# Editing a helical minibinder against a bacterial DUF309 protein

The binder covers a largely helical surface of a bacterial DUF309 domain-containing protein, where acidic and basic side chains lie alongside an exposed tryptophan and a hydrophobic patch. All structures and binding effects described here are computed, not measured.

Target sequence: MRLLLVNEKENISRLFHAGLGHYHSKNFFDAHEVWEELWSEYYLADRKFIQGLIQLSVSFVHLENGNVKGAKSLLKKCREKFESFSGIQRGINMKVLLESIEQVHTAYEAEDFPNDFDWDLVPVLE

Starting binder, 81 residues: MILSEEEREELKDFFEDYVDRAEDLADFLEASKDKSEKREERISMLRMYIRMFKRALKDGDFEAAEEVKEQFMEVLKEIKQ

In silico complex, binder last:
Amino acid sequence: MRLLLVNEKENISRLFHAGLGHYHSKNFFDAHEVWEELWSEYYLADRKFIQGLIQLSVSFVHLENGNVKGAKSLLKKCREKFESFSGIQRGINMKVLLESIEQVHTAYEAEDFPNDFDWDLVPVLE
Amino acid sequence: MILSEEEREELKDFFEDYVDRAEDLADFLEASKDKSEKREERISMLRMYIRMFKRALKDGDFEAAEEVKEQFMEVLKEIKQ
Repeated sequence: MRLLLVNEKENISRLFHAGLGHYHSKNFFDAHEVWEELWSEYYLADRKFIQGLIQLSVSFVHLENGNVKGAKSLLKKCREKFESFSGIQRGINMKVLLESIEQVHTAYEAEDFPNDFDWDLVPVLE
Repeated sequence: MILSEEEREELKDFFEDYVDRAEDLADFLEASKDKSEKREERISMLRMYIRMFKRALKDGDFEAAEEVKEQFMEVLKEIKQ
């Protein structure tokens, strides 16, 4: 098991919040890139949570690229990762996040999907 | 062999995170319309690593799993460049 150093903790926080900035701006490709750097460069106790954020972001990248199968697959995977967490994880309310993901899942399963997908359904990470 | 059942499950869970990432990366590359030999080679290599990962974990061979993880991480670093 790797121990976190104080400077390493600051770098982890910086990368995490940079990814939130990209995600908030709906720059999902950039969000996934930054969080992948975080995941790759550090041994994190909450590795599954970070992987869930990557999968959520890539679900929307797939949707933007017209890959419906990929979008659905990644949404299901991130939901499974997030279900291992409860309460507040890195400042994010997990109950609210999972509820938001369920709304996206319902939209992904709609008869007219992917047509007219409501991008306001993108989960808010807070 | 000396590992407790709890230690084996922890290691399996650790390596399964890498399998999951490898599968997601291969799927991402396949969804790309880029048909270059380099990207096709990367996809082929990732599918091979995924199979080797799964076999190692099924056999409880964590030395083999660590070796495959190292190879996968090299591919991941190359793609990020």

At the start, binder helix 1 makes most of the contacts. Its D13, D17, D20 and D24 pair with basic target residues, Y18 and R21 lie against target W39, and F28 rests on the hydrophobic patch. Helix 3 touches target E36 and S40. Each round edits the best design so far, called the parent sequence.

## Round 1: D20E/R21Q/K77R

The predicted effect of D20E/R21Q/K77R is positive. In helix 1, E20 keeps the hydrogen bond to target Q55 and the salt bridge to target K81, but loses the bridge to target K77. Q21 stays against target W39 and trades a salt bridge with target E36 for hydrogen bonds to target E36 and Q51, as an amide can both donate and accept. Binder position 77 in helix 3, previously without a steady contact, now pairs with target E41. No edit can be credited alone, and all three carry forward.

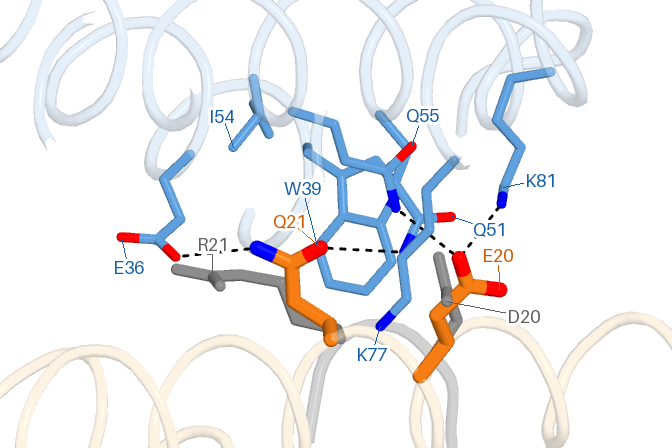
D20E and R21Q near target E36, W39, Q51, Q55 and K81, with old side chains gray, new ones orange and target residues blue. Throughout, dashed lines are the polar contacts of just the one model drawn; the text follows the consensus of the predictions, so the two can differ.

## Round 2: M48E

M48E ranks higher and joins the parent sequence. Neither side chain at this helix 2 position makes steady contact with the target, so the interface does not explain the gain.

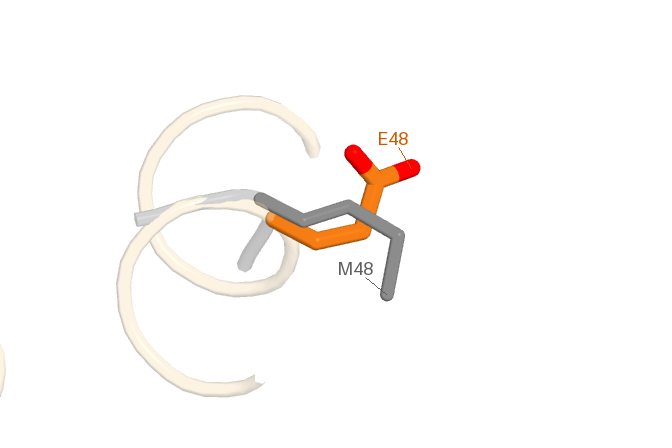
M48E, with no target residue close enough to draw.

## Round 3: V19A

V19A also has a positive predicted effect and is kept. This helix 1 position has no steady target contact before or after. Alanine favors helices more than valine does, which may help.

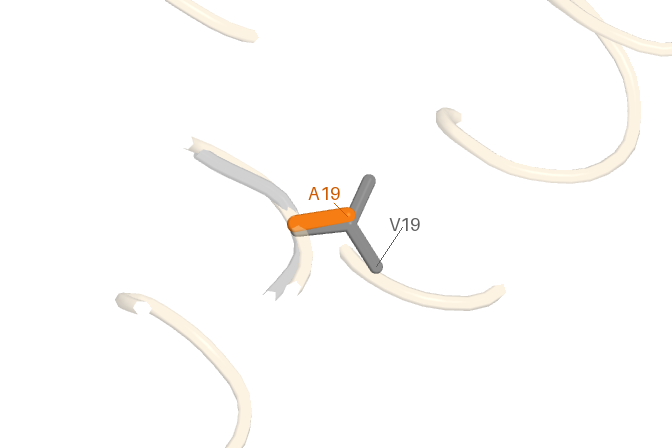
V19A, with no target residue nearby.

## Round 4: E20R

E20R ranks far lower, and no reliable binding pose emerges. The edit replaces an acid that engages target Q55 and K81 with a positive charge, which the nearby target lysines probably repel. E20 stays.

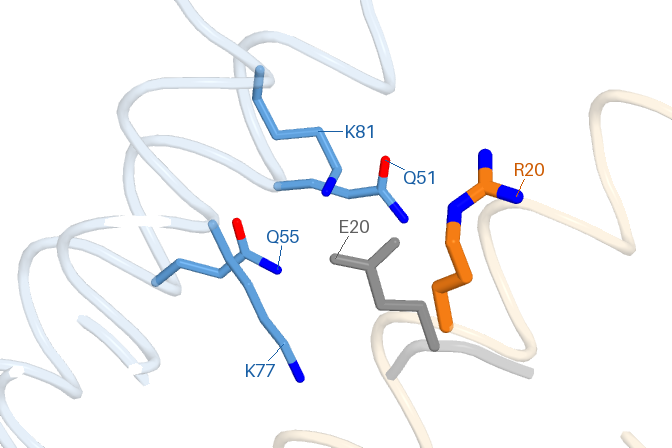
E20R with target Q51, Q55, K77 and K81.

## Round 5: F14L/L76D/R77A

For F14L/L76D/R77A, the predicted effect is strongly negative. L14 still lies against target R47, as the phenylalanine did. In helix 3, D76 puts a negative charge beside target E36, where leucine had packed, and A77 gives up the salt bridge to target E41. Both plausibly weaken the fit to this acidic stretch, though their shares are unresolved. The set is dropped.

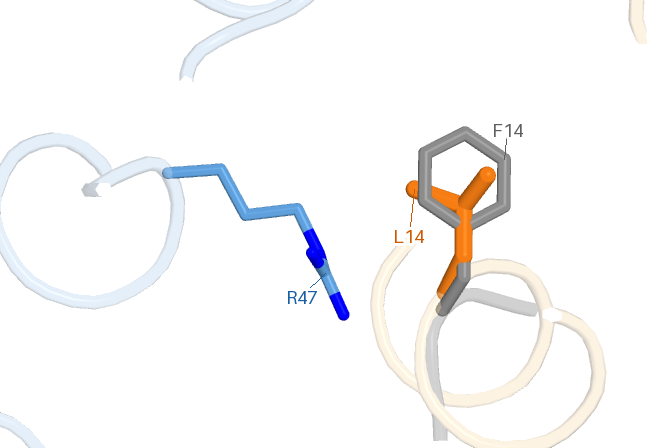
F14L beside target R47.

## Round 6: K80P

K80P ranks lower and is discarded. The lysine, near the end of helix 3, forms a salt bridge with target E36 and a hydrogen bond to the backbone of target E33. Proline keeps neither and may also distort the helix.

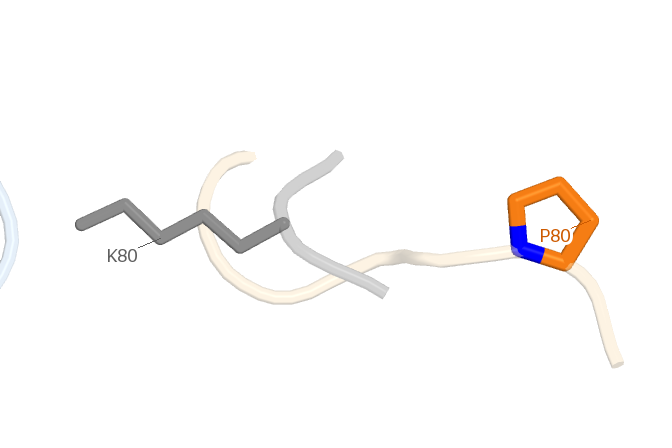
K80P, with the old binder overlaid on the new pose and no target residue in range.

## Round 7: E10D/F14W/D17A

E10D/F14W/D17A ranks far below the parent sequence, which is retained. Binder E10 only grazes target R47, whereas D10 forms a salt bridge with it and a hydrogen bond to target Y43. W14 adds packing on target Y43 to that on R47. A17 keeps the backbone hydrogen bond to target Q51 but loses the salt bridges to target R47 and K48. That loss may outweigh the new contacts, although the edits are not separated.

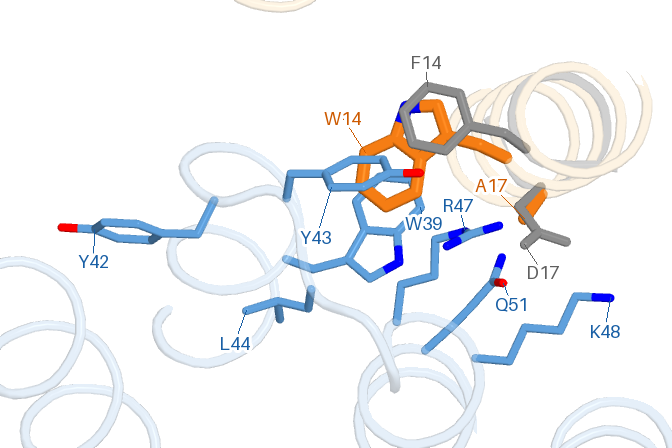
D17A and F14W near target Y43, R47, K48 and Q51.

## Round 8: E20Y/Q21F

The predicted effect of E20Y/Q21F is strongly negative, and the pair is not kept. The binder has no dependable pose. Bulky rings probably make poor substitutes for the polar groups that engage target Q55 and K81 from position 20, and target E36 and Q51 from position 21.

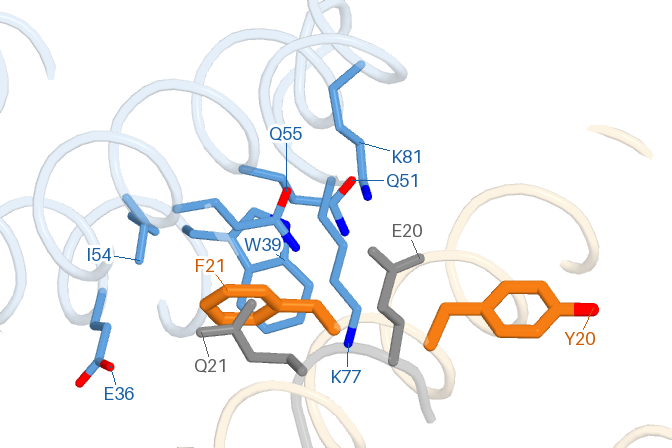
Q21F and E20Y among target E36, W39, Q51, Q55 and K81.

## Round 9: D17R/E23M

With D17R/E23M, the design ranks far lower and is set aside. The binder adopts a different pose, in which neither new residue holds a target contact. E23 had only brushed target K77, whereas D17 had paired with target R47 and K48, making charge reversal at 17 the likelier cause.

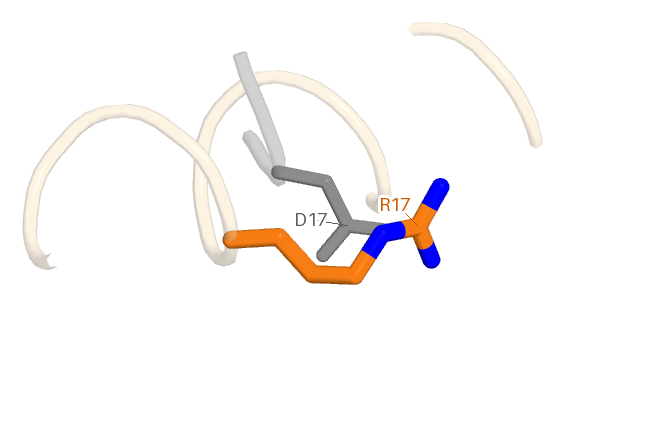
D17R, with the old binder overlaid on the new pose and no target residue within reach.

## Round 10: F28L

F28L ranks higher and enters the parent sequence. The phenylalanine in helix 1 packs against target F29, V61 and H62. Leucine keeps these contacts and adds target H32 and V58, while binder D24 comes to rest on target L74. The smaller, more flexible side chain appears to settle better into the patch.

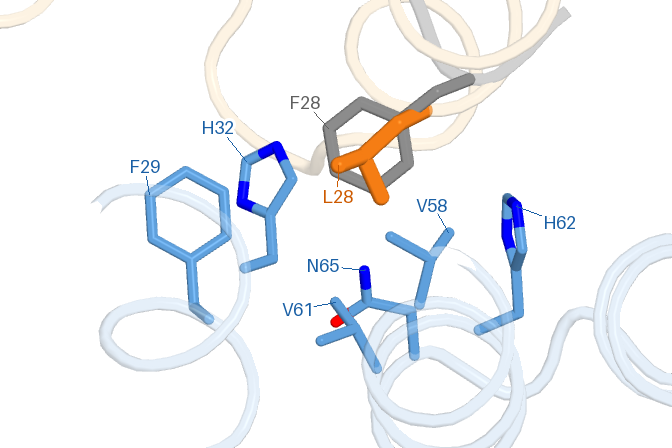
F28L against target F29, H32, V58, V61 and H62.

## Round 11: Y18I

Y18I has a negative predicted effect, so tyrosine stays. Isoleucine still touches target W39, but helix 3 loses its packing on target E36 and E37 and its salt bridge to target E41. The tyrosine may help position that helix.

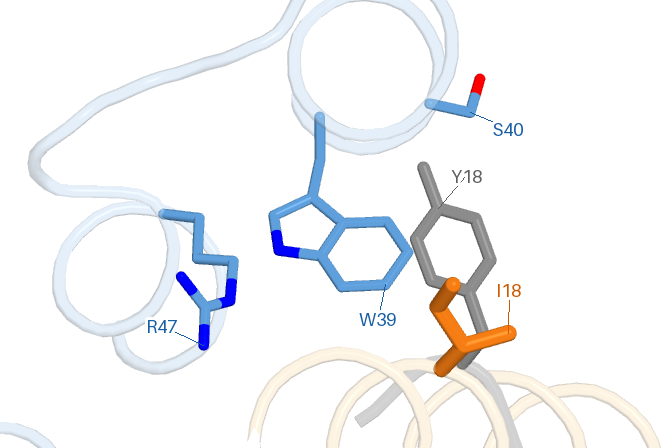
Y18I near target W39, S40 and R47.

## Round 12: E20D/L28Q

E20D/L28Q ranks far lower and is dropped. The pose changes, and both positions lose their contacts: 20 with target Q55 and K81, and 28 with the hydrophobic patch. Aspartate at 20 engaged the target in the starting design, so suspicion falls mainly on placing a polar glutamine against the patch.

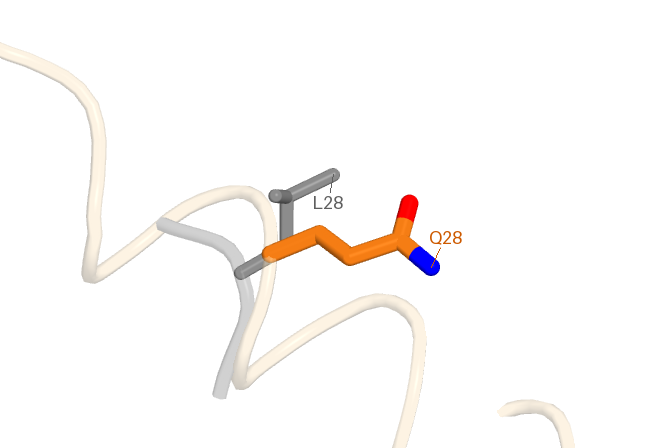
L28Q, with the old binder overlaid on the new pose and no target residue close by.

## Round 13: L25I/A31W

The predicted effect of L25I/A31W is negative, and neither edit is kept. In helix 1, I25 packs on target E36, which leucine only skimmed. W31 extends alanine's contact with target N67 to N65 and G66. Binder K80 gains a salt bridge to target E33, but helix 3 loses contacts from L76, R77 and K80 to target E36, E41 and E37, respectively. The new packing may come at the cost of that helix's seating.

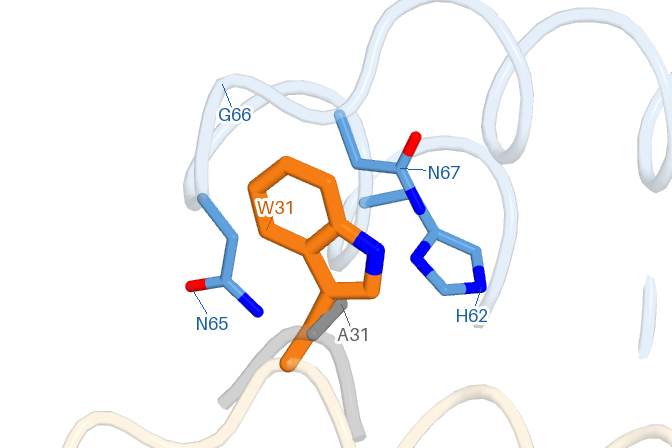
A31W beside target H62, N65, G66 and N67.

## Round 14: L57I/K80R

L57I/K80R ranks higher, and both edits carry forward. Position 57 in helix 2 has no steady target contact either way. In this parent sequence, K80 only packs on target E37, whereas R80 adds salt bridges to target E37 and E41. Arginine's broad charged group can span neighboring acids, a plausible but unisolated source of the gain.

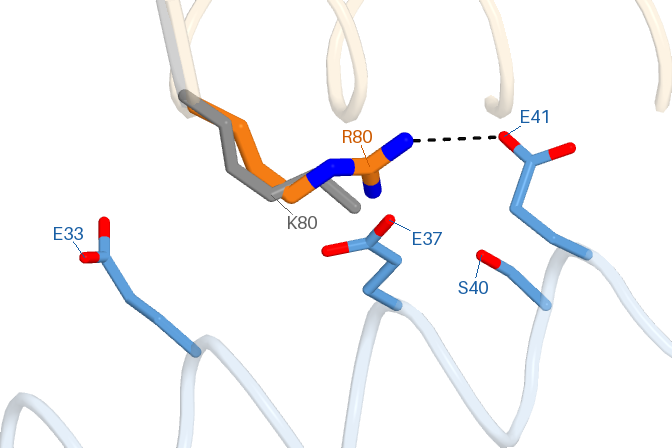
K80R with target E33, E37, S40 and E41.

## Round 15: D13F/Y18D/Q21N

D13F/Y18D/Q21N has a strongly negative predicted effect and is discarded. F13 loses the salt bridge to target K48, and the shorter N21 loses the hydrogen bond to target Q51. D18 still touches target W39 and replaces tyrosine's hydrogen bond to target R47 with a salt bridge. Binder F14 gains contact with target Y43, but binder K69 approaches the like-charged target R47, and helix 3 loses contacts with target E36 and E37. No single cause can be assigned.

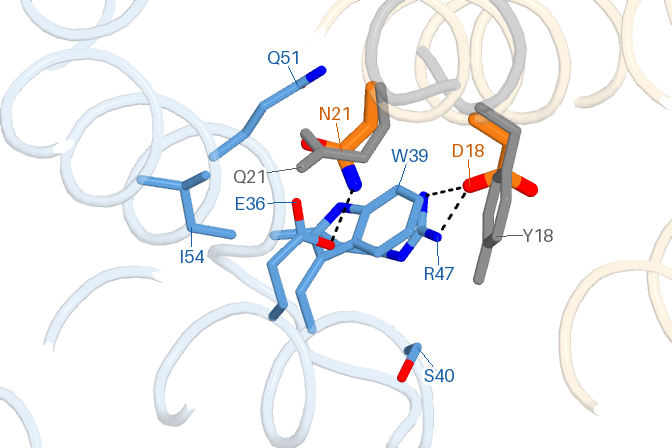
Q21N and Y18D near target E36, W39, R47 and Q51.

## Round 16: Y18W

Y18W ranks far lower, leaving the parent sequence unchanged. Tryptophan packs on target W39 and S40 but lacks tyrosine's hydrogen bond to target R47. New salt bridges join binder D13 to target R47 and binder R80 to target E33 and E36. However, binder L28, L76 and R80 lose their packing on target F29, E36 and E37, respectively. The larger ring seems to shift the interface.

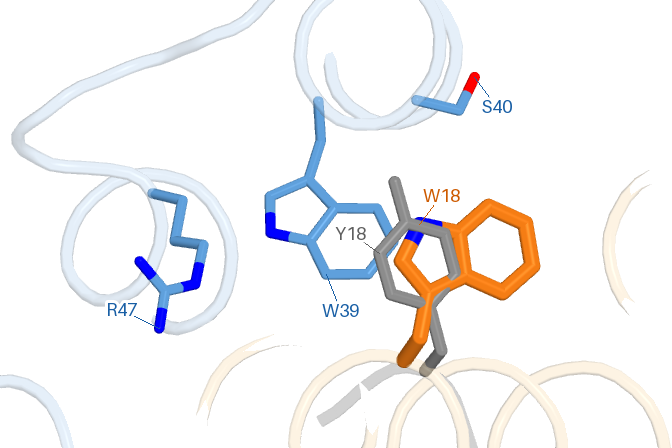
Y18W with target W39, S40 and R47.

## Round 17: D17V

The predicted effect of D17V is negative, so aspartate stays. Valine packs on target W39, R47 and K48 and keeps the backbone hydrogen bond to target Q51, but cannot form the salt bridge to K48. Helix 3 gains contacts with target W39 and S40, while binder F14, L28 and R80 lose contacts with target R47, F29 and E37, respectively. Added packing apparently does not replace the charge.

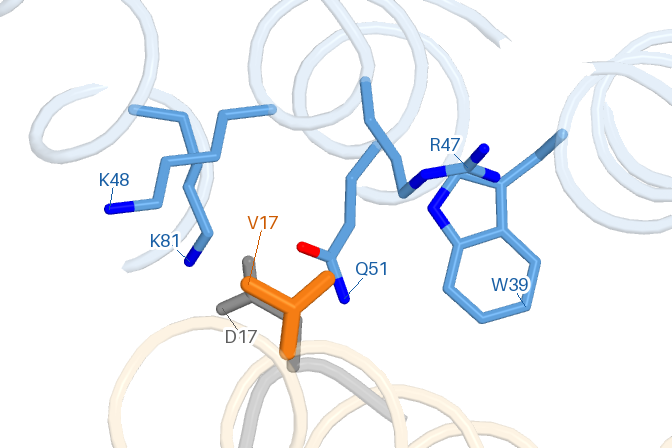
D17V among target W39, R47, K48 and Q51.

## Round 18: R55K

R55K ranks about level with the parent sequence and is not adopted. The swap preserves the charge at a helix 2 position with no steady target contact.

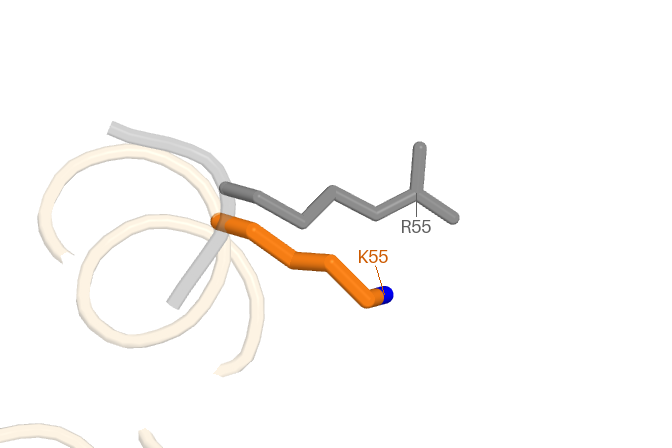
R55K, with no target residue near enough to show.

## The resulting design and what the target favors

The best design comes from round 14 and carries V19A/D20E/R21Q/F28L/M48E/L57I/K77R/K80R. It ranks far higher than the start, with a confidently predicted interface.

Final binder: MILSEEEREELKDFFEDYAEQAEDLADLLEASKDKSEKREERISMLREYIRMFKRAIKDGDFEAAEEVKEQFMEVLREIRQ

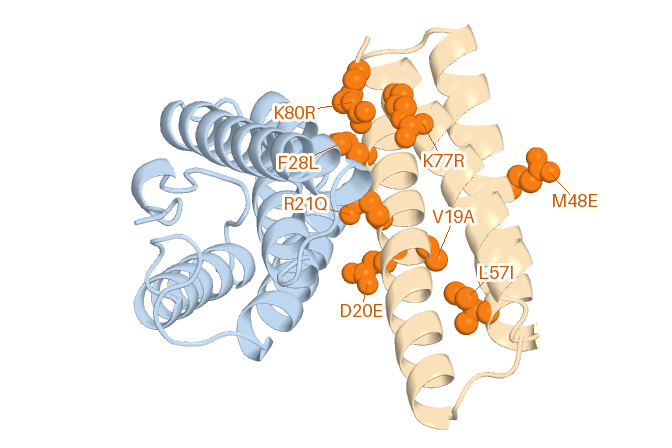
The final complex, with the target pale blue, the binder pale orange and side chains that differ from the start as orange spheres.

The predictions favor an acidic face on binder helix 1, with D13 and D17 meeting target K48, E20 meeting target Q55 and K81, and D24 meeting target Q55 and K77. Alongside these, binder F14 rests on target R47 and Q21 bridges target E36 and Q51. Against target W39, tyrosine at binder position 18 is preferred to isoleucine or tryptophan. At 28, leucine suits the patch around target F29, V58 and V61 better than phenylalanine. On helix 3, the favored arrangement places L76 against target E36 and arginines at 77 and 80 toward target E37 and E41.

The predictions disfavor removing or reversing the charge at binder positions 17 and 20, and placing proline at 80. Polar residues at 28 and acids at 76 are also suspect, though tested only alongside other edits. Extra local contacts are a poor guide, since several lower-ranked designs gain them while losing established ones elsewhere.